Designing a minibinder against the poxvirus mRNA-decapping protein OPG121

The target is OPG121: MGITMDEEVIFETPRELISIKRIKDIPRSKDTHVFAACITSDGYPLIGARRTSFAFQAILSQQNSDSIFRVSTKLLRFMYYNELREIFRRLRKGSINNIDPHFEELILLGGKLDKKESIKDCLRRELKEESDERITVKEFGNVILKLTTRDKLFNKVYIGYCMACFINQSLEDLSHTSIYNVEIRKIKSLNDCINDDKYEYLSYIYNMLVNSK

The starting binder is: MRIVFADEVVLGGRTYYLFVTEDGQIFLKLKADPNALSMEEAEELAYEMLEEDDDYDPDDPDNLLRFRRR

In silico complex, binder last:
Amino acid sequence: MGITMDEEVIFETPRELISIKRIKDIPRSKDTHVFAACITSDGYPLIGARRTSFAFQAILSQQNSDSIFRVSTKLLRFMYYNELREIFRRLRKGSINNIDPHFEELILLGGKLDKKESIKDCLRRELKEESDERITVKEFGNVILKLTTRDKLFNKVYIGYCMACFINQSLEDLSHTSIYNVEIRKIKSLNDCINDDKYEYLSYIYNMLVNSK
Amino acid sequence: MRIVFADEVVLGGRTYYLFVTEDGQIFLKLKADPNALSMEEAEELAYEMLEEDDDYDPDDPDNLLRFRRR
Repeated sequence: MGITMDEEVIFETPRELISIKRIKDIPRSKDTHVFAACITSDGYPLIGARRTSFAFQAILSQQNSDSIFRVSTKLLRFMYYNELREIFRRLRKGSINNIDPHFEELILLGGKLDKKESIKDCLRRELKEESDERITVKEFGNVILKLTTRDKLFNKVYIGYCMACFINQSLEDLSHTSIYNVEIRKIKSLNDCINDDKYEYLSYIYNMLVNSK
Repeated sequence: MRIVFADEVVLGGRTYYLFVTEDGQIFLKLKADPNALSMEEAEELAYEMLEEDDDYDPDDPDNLLRFRRR
């Protein structure tokens, strides 16, 4: 029993409201983003962990020197411990209760489609770049999912398109290898992330991309 | 509401004024150049924000997005 082309499934986490919908074709625009649901040669779904949290990046991207801004203590749970170090030593005890020492900024690998680049070429390029040249794609799945995400923390909507990428490497080929990419700190099995708020919808994405015809 | 801590911190290679209130609110002001605001002037901006919003709700998305993104 597969998902119909127009069926929309909605998930909610503390951070995100995400709509997942199977579509026929990826529309091309100047801001089209595509993502890879990577499956290893031995069947493991992969996920990336960003080197910098989006919350910390938002603080660093403040550009108007005439502005002062208030950082909600709710942001602290969405930052890495090493990002908080300079602030942490100066926080009062009450604010420290919002820190999540196990936080990881999990993402599907992928990125923005370059002009005149095919979808598959974009996915190959992004996977290669983000894995320090370790990942090569054996074949692509035929199912396309449209992911519409409202980030409730920043009140901003992101749209991306996701396809299965069956890669040549096993989980072991990728394990115990340091990643030196400037954006990605680690690529790991999604199965290691069962307790992450994103696990439910990421598992659904992988199931739809792999088990649908 | 009172600011109980004021310091300079380096975050991502840039220097900020950091203010922390007694209830744990955090203010950051980029220290941009030699003619940037003094710490005292930056602290006044933090107090102006505190006075403008005595019902501050950190869970309100408008309070988070308006002040963190440009």

All structures and effects described here come from computation, not from experiment.

Q: Is tyrosine in place of binder Phe27 beneficial, detrimental or neutral?

A: Strongly detrimental, by prediction. Phe27 rests against target Ile68 and Arg70, and with tyrosine no reliable complex emerges. The only addition is a hydroxyl, which suggests the site lacks room or a partner for it. The starting design remains the baseline.

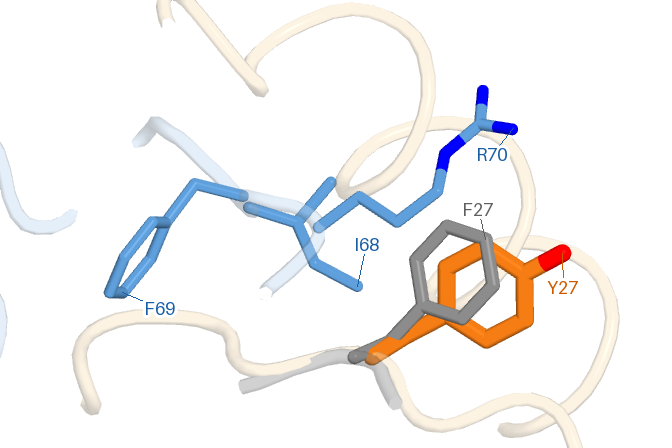
Tyrosine (orange) in place of binder Phe27 (gray), overlaid on the baseline pose beside target Ile68, Phe69 and Arg70 (blue). These views use one predicted model apiece and draw its polar contacts as dashes; the text goes by what most predictions agree on, which may be fewer bonds.

Q: What happens to binding with arginine in place of binder Leu28 and glutamate in place of binder Arg69?

A: Predicted binding falls sharply, and the candidate finds no settled position. Leu28 touches target Ile59 and Phe69 and pairs backbones with the latter, while binder Arg69 has no lasting contact. Putting charge into that hydrophobic patch is the likelier problem.

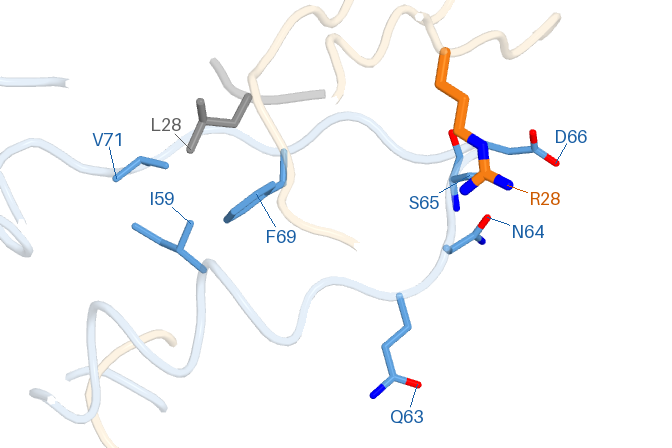
Arginine in place of binder Leu28, overlaid on the baseline pose near target Ile59, Phe69 and Val71.

Q: Is valine in place of binder Phe67 an upgrade or a downgrade?

A: A predicted upgrade, and the new baseline. Valine keeps the contact with target Phe69, and binder Ala32 gains one with target Ser65. Beta-branched side chains favor strands, so valine may support this strand while covering enough of the target's ring.

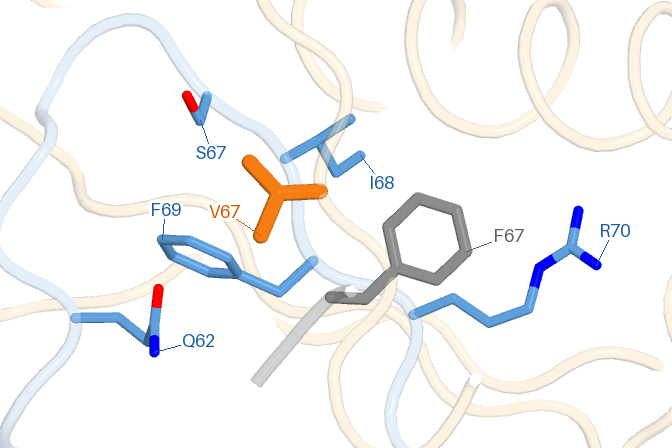
Valine in place of binder Phe67, near target Ile68 and Phe69.

Q: Which label fits aspartate in place of binder Gly24 plus alanine in place of Lys29: beneficial, detrimental or neutral?

A: Beneficial in the model, and both carry forward. Gly24 only grazes the target, whereas Asp24 meets the loop around target Leu91 and hydrogen-bonds to Ser95 and the Arg92 backbone. Ala29 keeps target Ile68 but loses lysine's hydrogen bond to the Ser65 backbone. The new loop contacts plausibly outweigh that loss, though neither substitution is tested alone.

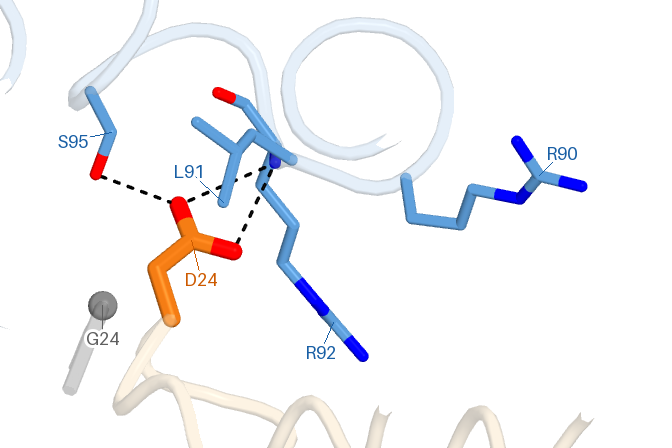
Aspartate in place of binder Gly24, near target Leu91, Arg92 and Ser95.

Q: How does binding respond to asparagine in place of binder Ile26 and glutamine in place of Met49?

A: It is predicted to drop steeply, leaving no dependable complex. Ile26 sits among target Val71, Ile87 and Leu91, and Met49 lies along target Arg70. Polar amides probably replace these greasy contacts poorly, but their effects cannot be separated.

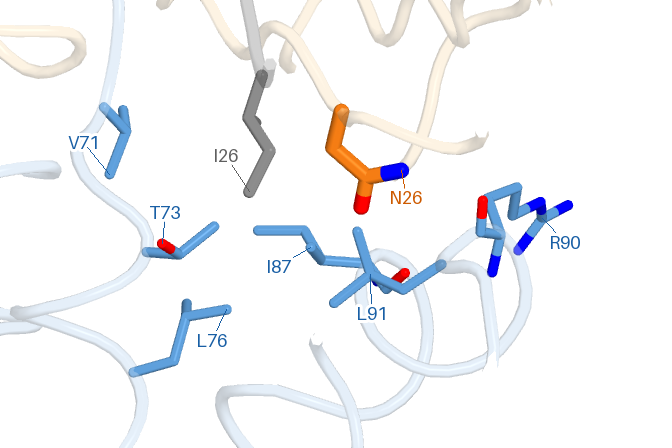
Asparagine in place of binder Ile26, overlaid on the baseline pose near target Val71, Ile87 and Leu91.

Q: Is the candidate with arginine in place of binder Leu28 and lysine in place of Ala32 an upgrade or a downgrade?

A: A large predicted downgrade, with no clear docking position. Leu28 lies against target Phe69, while Ala32 only brushes target Ser65. Both candidates carrying Arg28 fare alike, pointing to that charge as the likely cause.

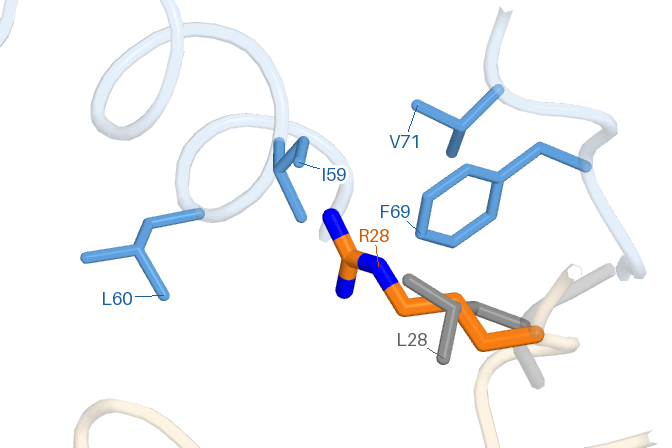
Arginine in place of binder Leu28, overlaid on the baseline pose near target Ile59, Leu60 and Phe69.

Q: Is isoleucine in place of binder Val20 beneficial, detrimental or neutral?

A: Beneficial, as computed, and it joins the baseline. Valine hardly reaches target Arg90 and Leu91, while isoleucine settles against both. Its extra carbon appears to fill a gap while preserving the branched shape that suits a strand.

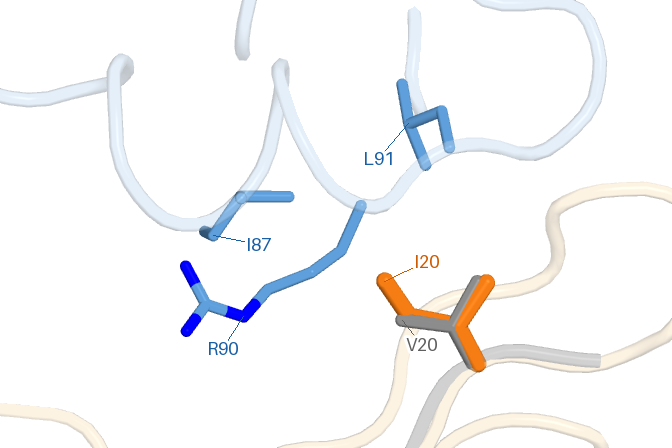
Isoleucine in place of binder Val20, near target Ile87, Arg90 and Leu91.

Q: What do threonine in place of binder Ala29 and tryptophan in place of Arg66 do to binding?

A: Predicted binding decreases. Threonine only skims target Ile68, where alanine makes firm contact. Trp66 retains arginine's backbone hydrogen bond to target Arg70 and adds no contact of its own. The looser fit at position 29 may matter, though either substitution could be responsible.

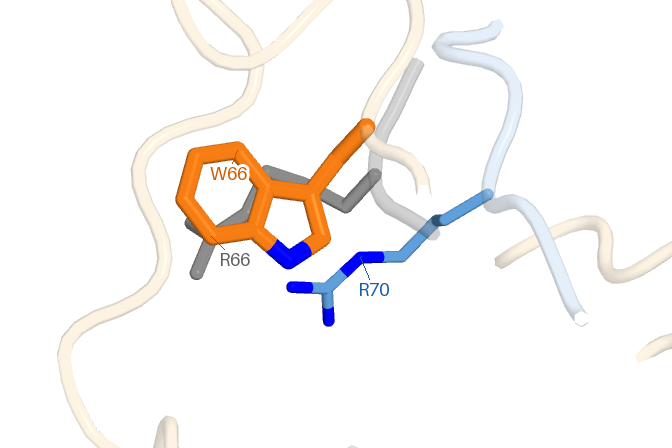
Tryptophan in place of binder Arg66, beside target Arg70.

Q: Is serine in place of binder Asp53, with histidine in place of Leu65, an upgrade or a downgrade?

A: A downgrade in the model. Asp53's salt bridge with target Arg70 becomes a simple hydrogen bond. Leu65 contacts target Ile59, Gln62 and Phe69, whereas histidine turns to target Phe154 and the Leu153 backbone. Losing either the charge pair or the hydrophobic packing could explain the result.

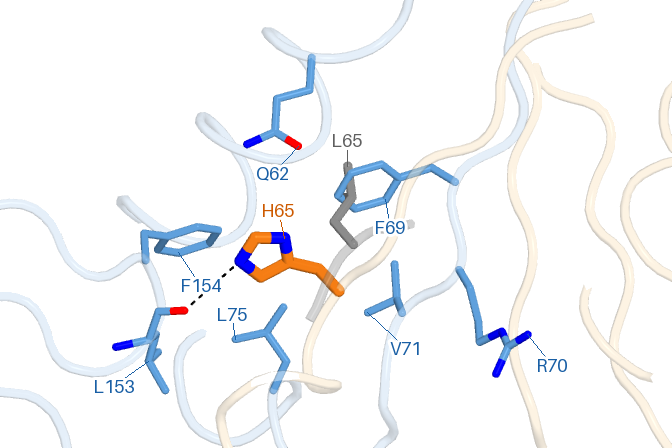
Histidine in place of binder Leu65, near target Phe69, Leu153 and Phe154.

Q: Are phenylalanine in place of binder Leu37 and histidine in place of Asn63 together beneficial, detrimental or neutral?

A: Detrimental, by prediction. Phe37 still touches target Asp66 and Ser67 but lacks leucine's backbone hydrogen bond to Ser65. Binder position 63 stays marginal either way, so the ring may be shifting its loop, although the pairing leaves this uncertain.

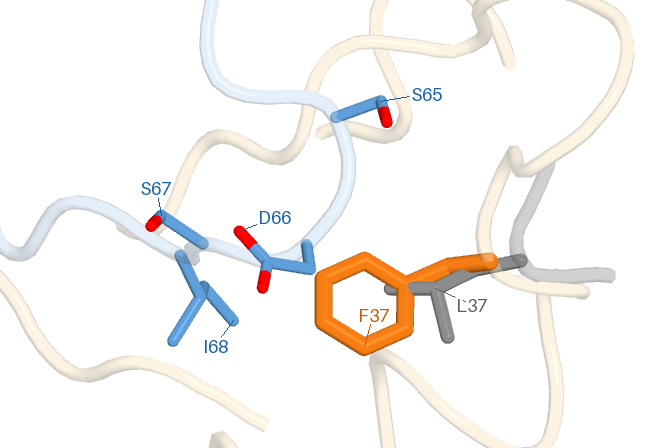
Phenylalanine in place of binder Leu37, near target Ser65, Asp66 and Ser67.

Q: What happens to binding with aspartate in place of both Phe5 and Leu18 in the binder?

A: It is expected to weaken greatly, and no convincing complex forms. Phe5 leans on target Arg90 and Leu18 on target Ile87. Short, charged side chains probably cannot cover these surfaces, even with an arginine nearby, and may also destabilize the binder's sheet.

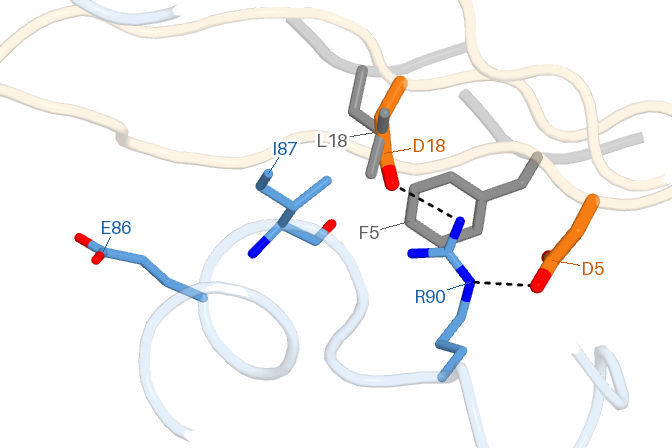
Aspartate in place of binder Phe5 and Leu18, near target Glu86, Ile87 and Arg90.

Q: Is serine in place of binder Ala36, with methionine in place of Ala42, an upgrade or a downgrade?

A: A severe predicted downgrade, with the binder's placement unresolved. Ala36 contacts target Ser65, and Ala42, in the helix, just reaches target Ile68. Such modest contacts do not explain the loss, though methionine might crowd the binder's fold.

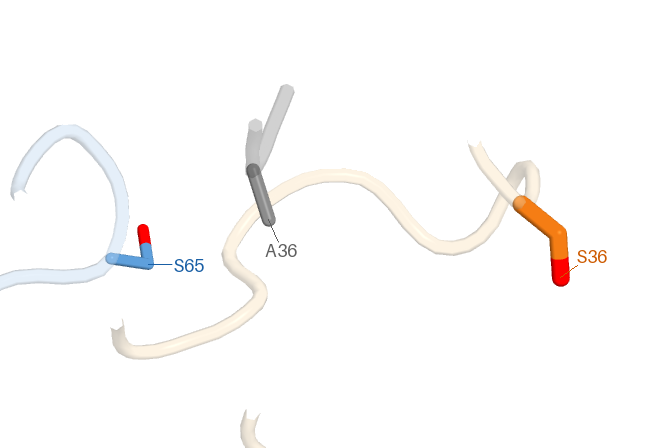
Serine in place of binder Ala36, overlaid on the baseline pose beside target Ser65.

Q: Which label fits valine in place of binder Leu65: beneficial, detrimental or neutral?

A: About neutral in the model, so leucine stays. Valine gives up target Ile59 and Gln62 but holds Phe69. Since histidine loses that contact, hydrophobic cover for Phe69 may be what counts here.

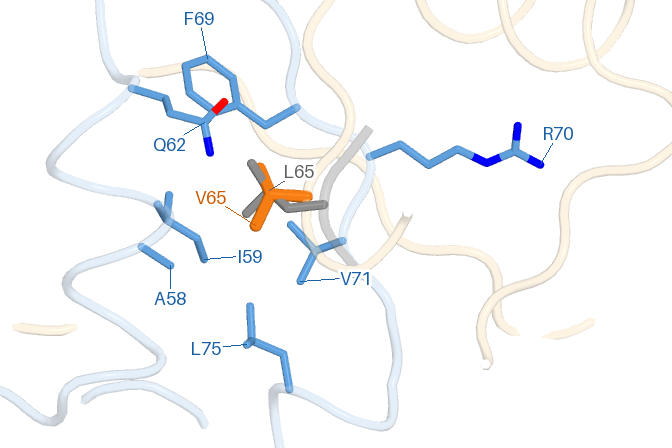
Valine in place of binder Leu65, near target Ile59, Gln62 and Phe69.

Q: How does binding respond to glutamate in place of binder Pro34 and glycine in place of Ala36?

A: Predicted binding increases, and both enter the baseline. Position 34 has no stable contact before or after, and glycine touches target Ser65 more lightly than alanine. Binder Gly12 gains a backbone hydrogen bond to target Asn82, but it also does so in the neutral Val65 candidate. The contacts therefore leave the gain unexplained; a more flexible loop is one possibility.

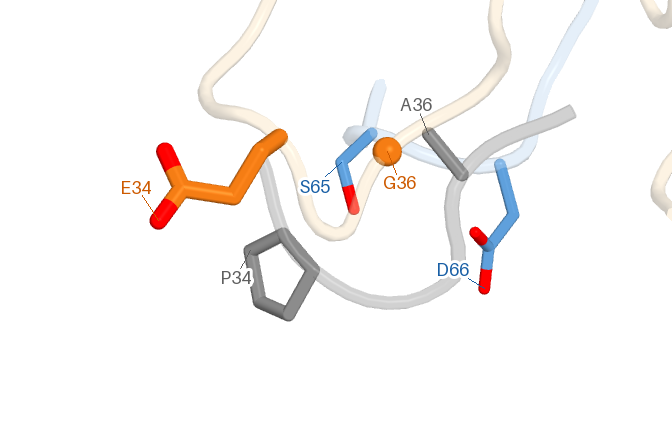
Glutamate in place of binder Pro34 and glycine in place of Ala36, with target Ser65 and Asp66.

Q: Is tyrosine in place of binder Ala29 an upgrade or a downgrade?

A: A large downgrade, as computed. Tyrosine reaches target Ser65 and Ser67 and hydrogen-bonds to the Ser65 backbone, but abandons Ile68. Together with the threonine candidate, this suggests that a close fit against Ile68 is worth more than added polar contacts.

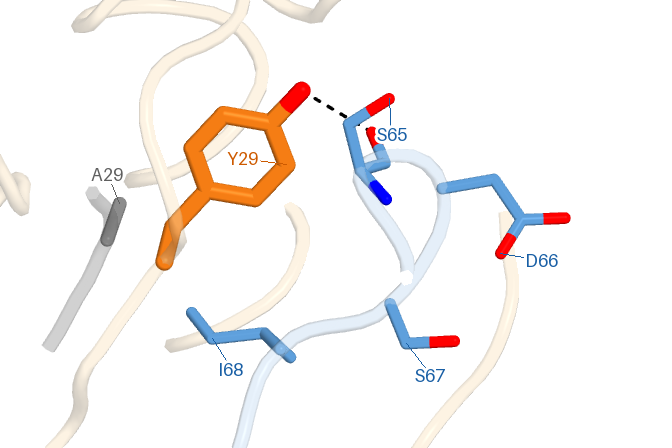
Tyrosine in place of binder Ala29, near target Ser65, Ser67 and Ile68.

The best design carries Ile20, Asp24, Ala29, Glu34, Gly36 and Val67, and is predicted to bind far better than the starting binder.

Its sequence is: MRIVFADEVVLGGRTYYLFITEDDQIFLALKADENGLSMEEAEELAYEMLEEDDDYDPDDPDNLLRVRRR

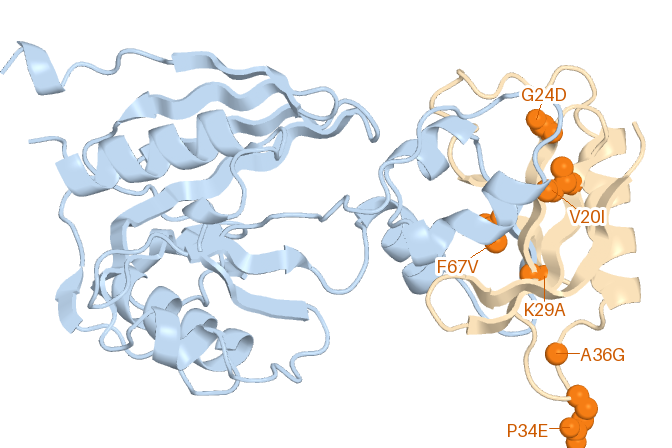
The final complex, with the target in pale blue, the binder in pale orange and the substituted side chains as orange spheres.

The predictions favor a binder whose strands pair with the target backbone from Ile68 to Val71, supported by hydrophobic side chains. In the best design, binder Leu18, Ile26 and Leu28 cover target Ile87, Ile20 reaches target Arg90 and Leu91, and Phe5 also rests on Arg90. Binder Phe27 spans target Ile68 and Arg70, while aliphatic residues at binder positions 65 and 67 suit target Phe69.

Around that core, the favored designs have Asp24 at the target's Arg92 loop, Asp53 opposite target Arg70, a small Ala29 against target Ile68, and Leu37 bonded through its backbone to target Ser65, although much of this evidence comes from paired substitutions. The predictions argue against charged or polar residues in the hydrophobic patch, a hydroxyl on the ring at binder position 27 and a bulky ring at position 29.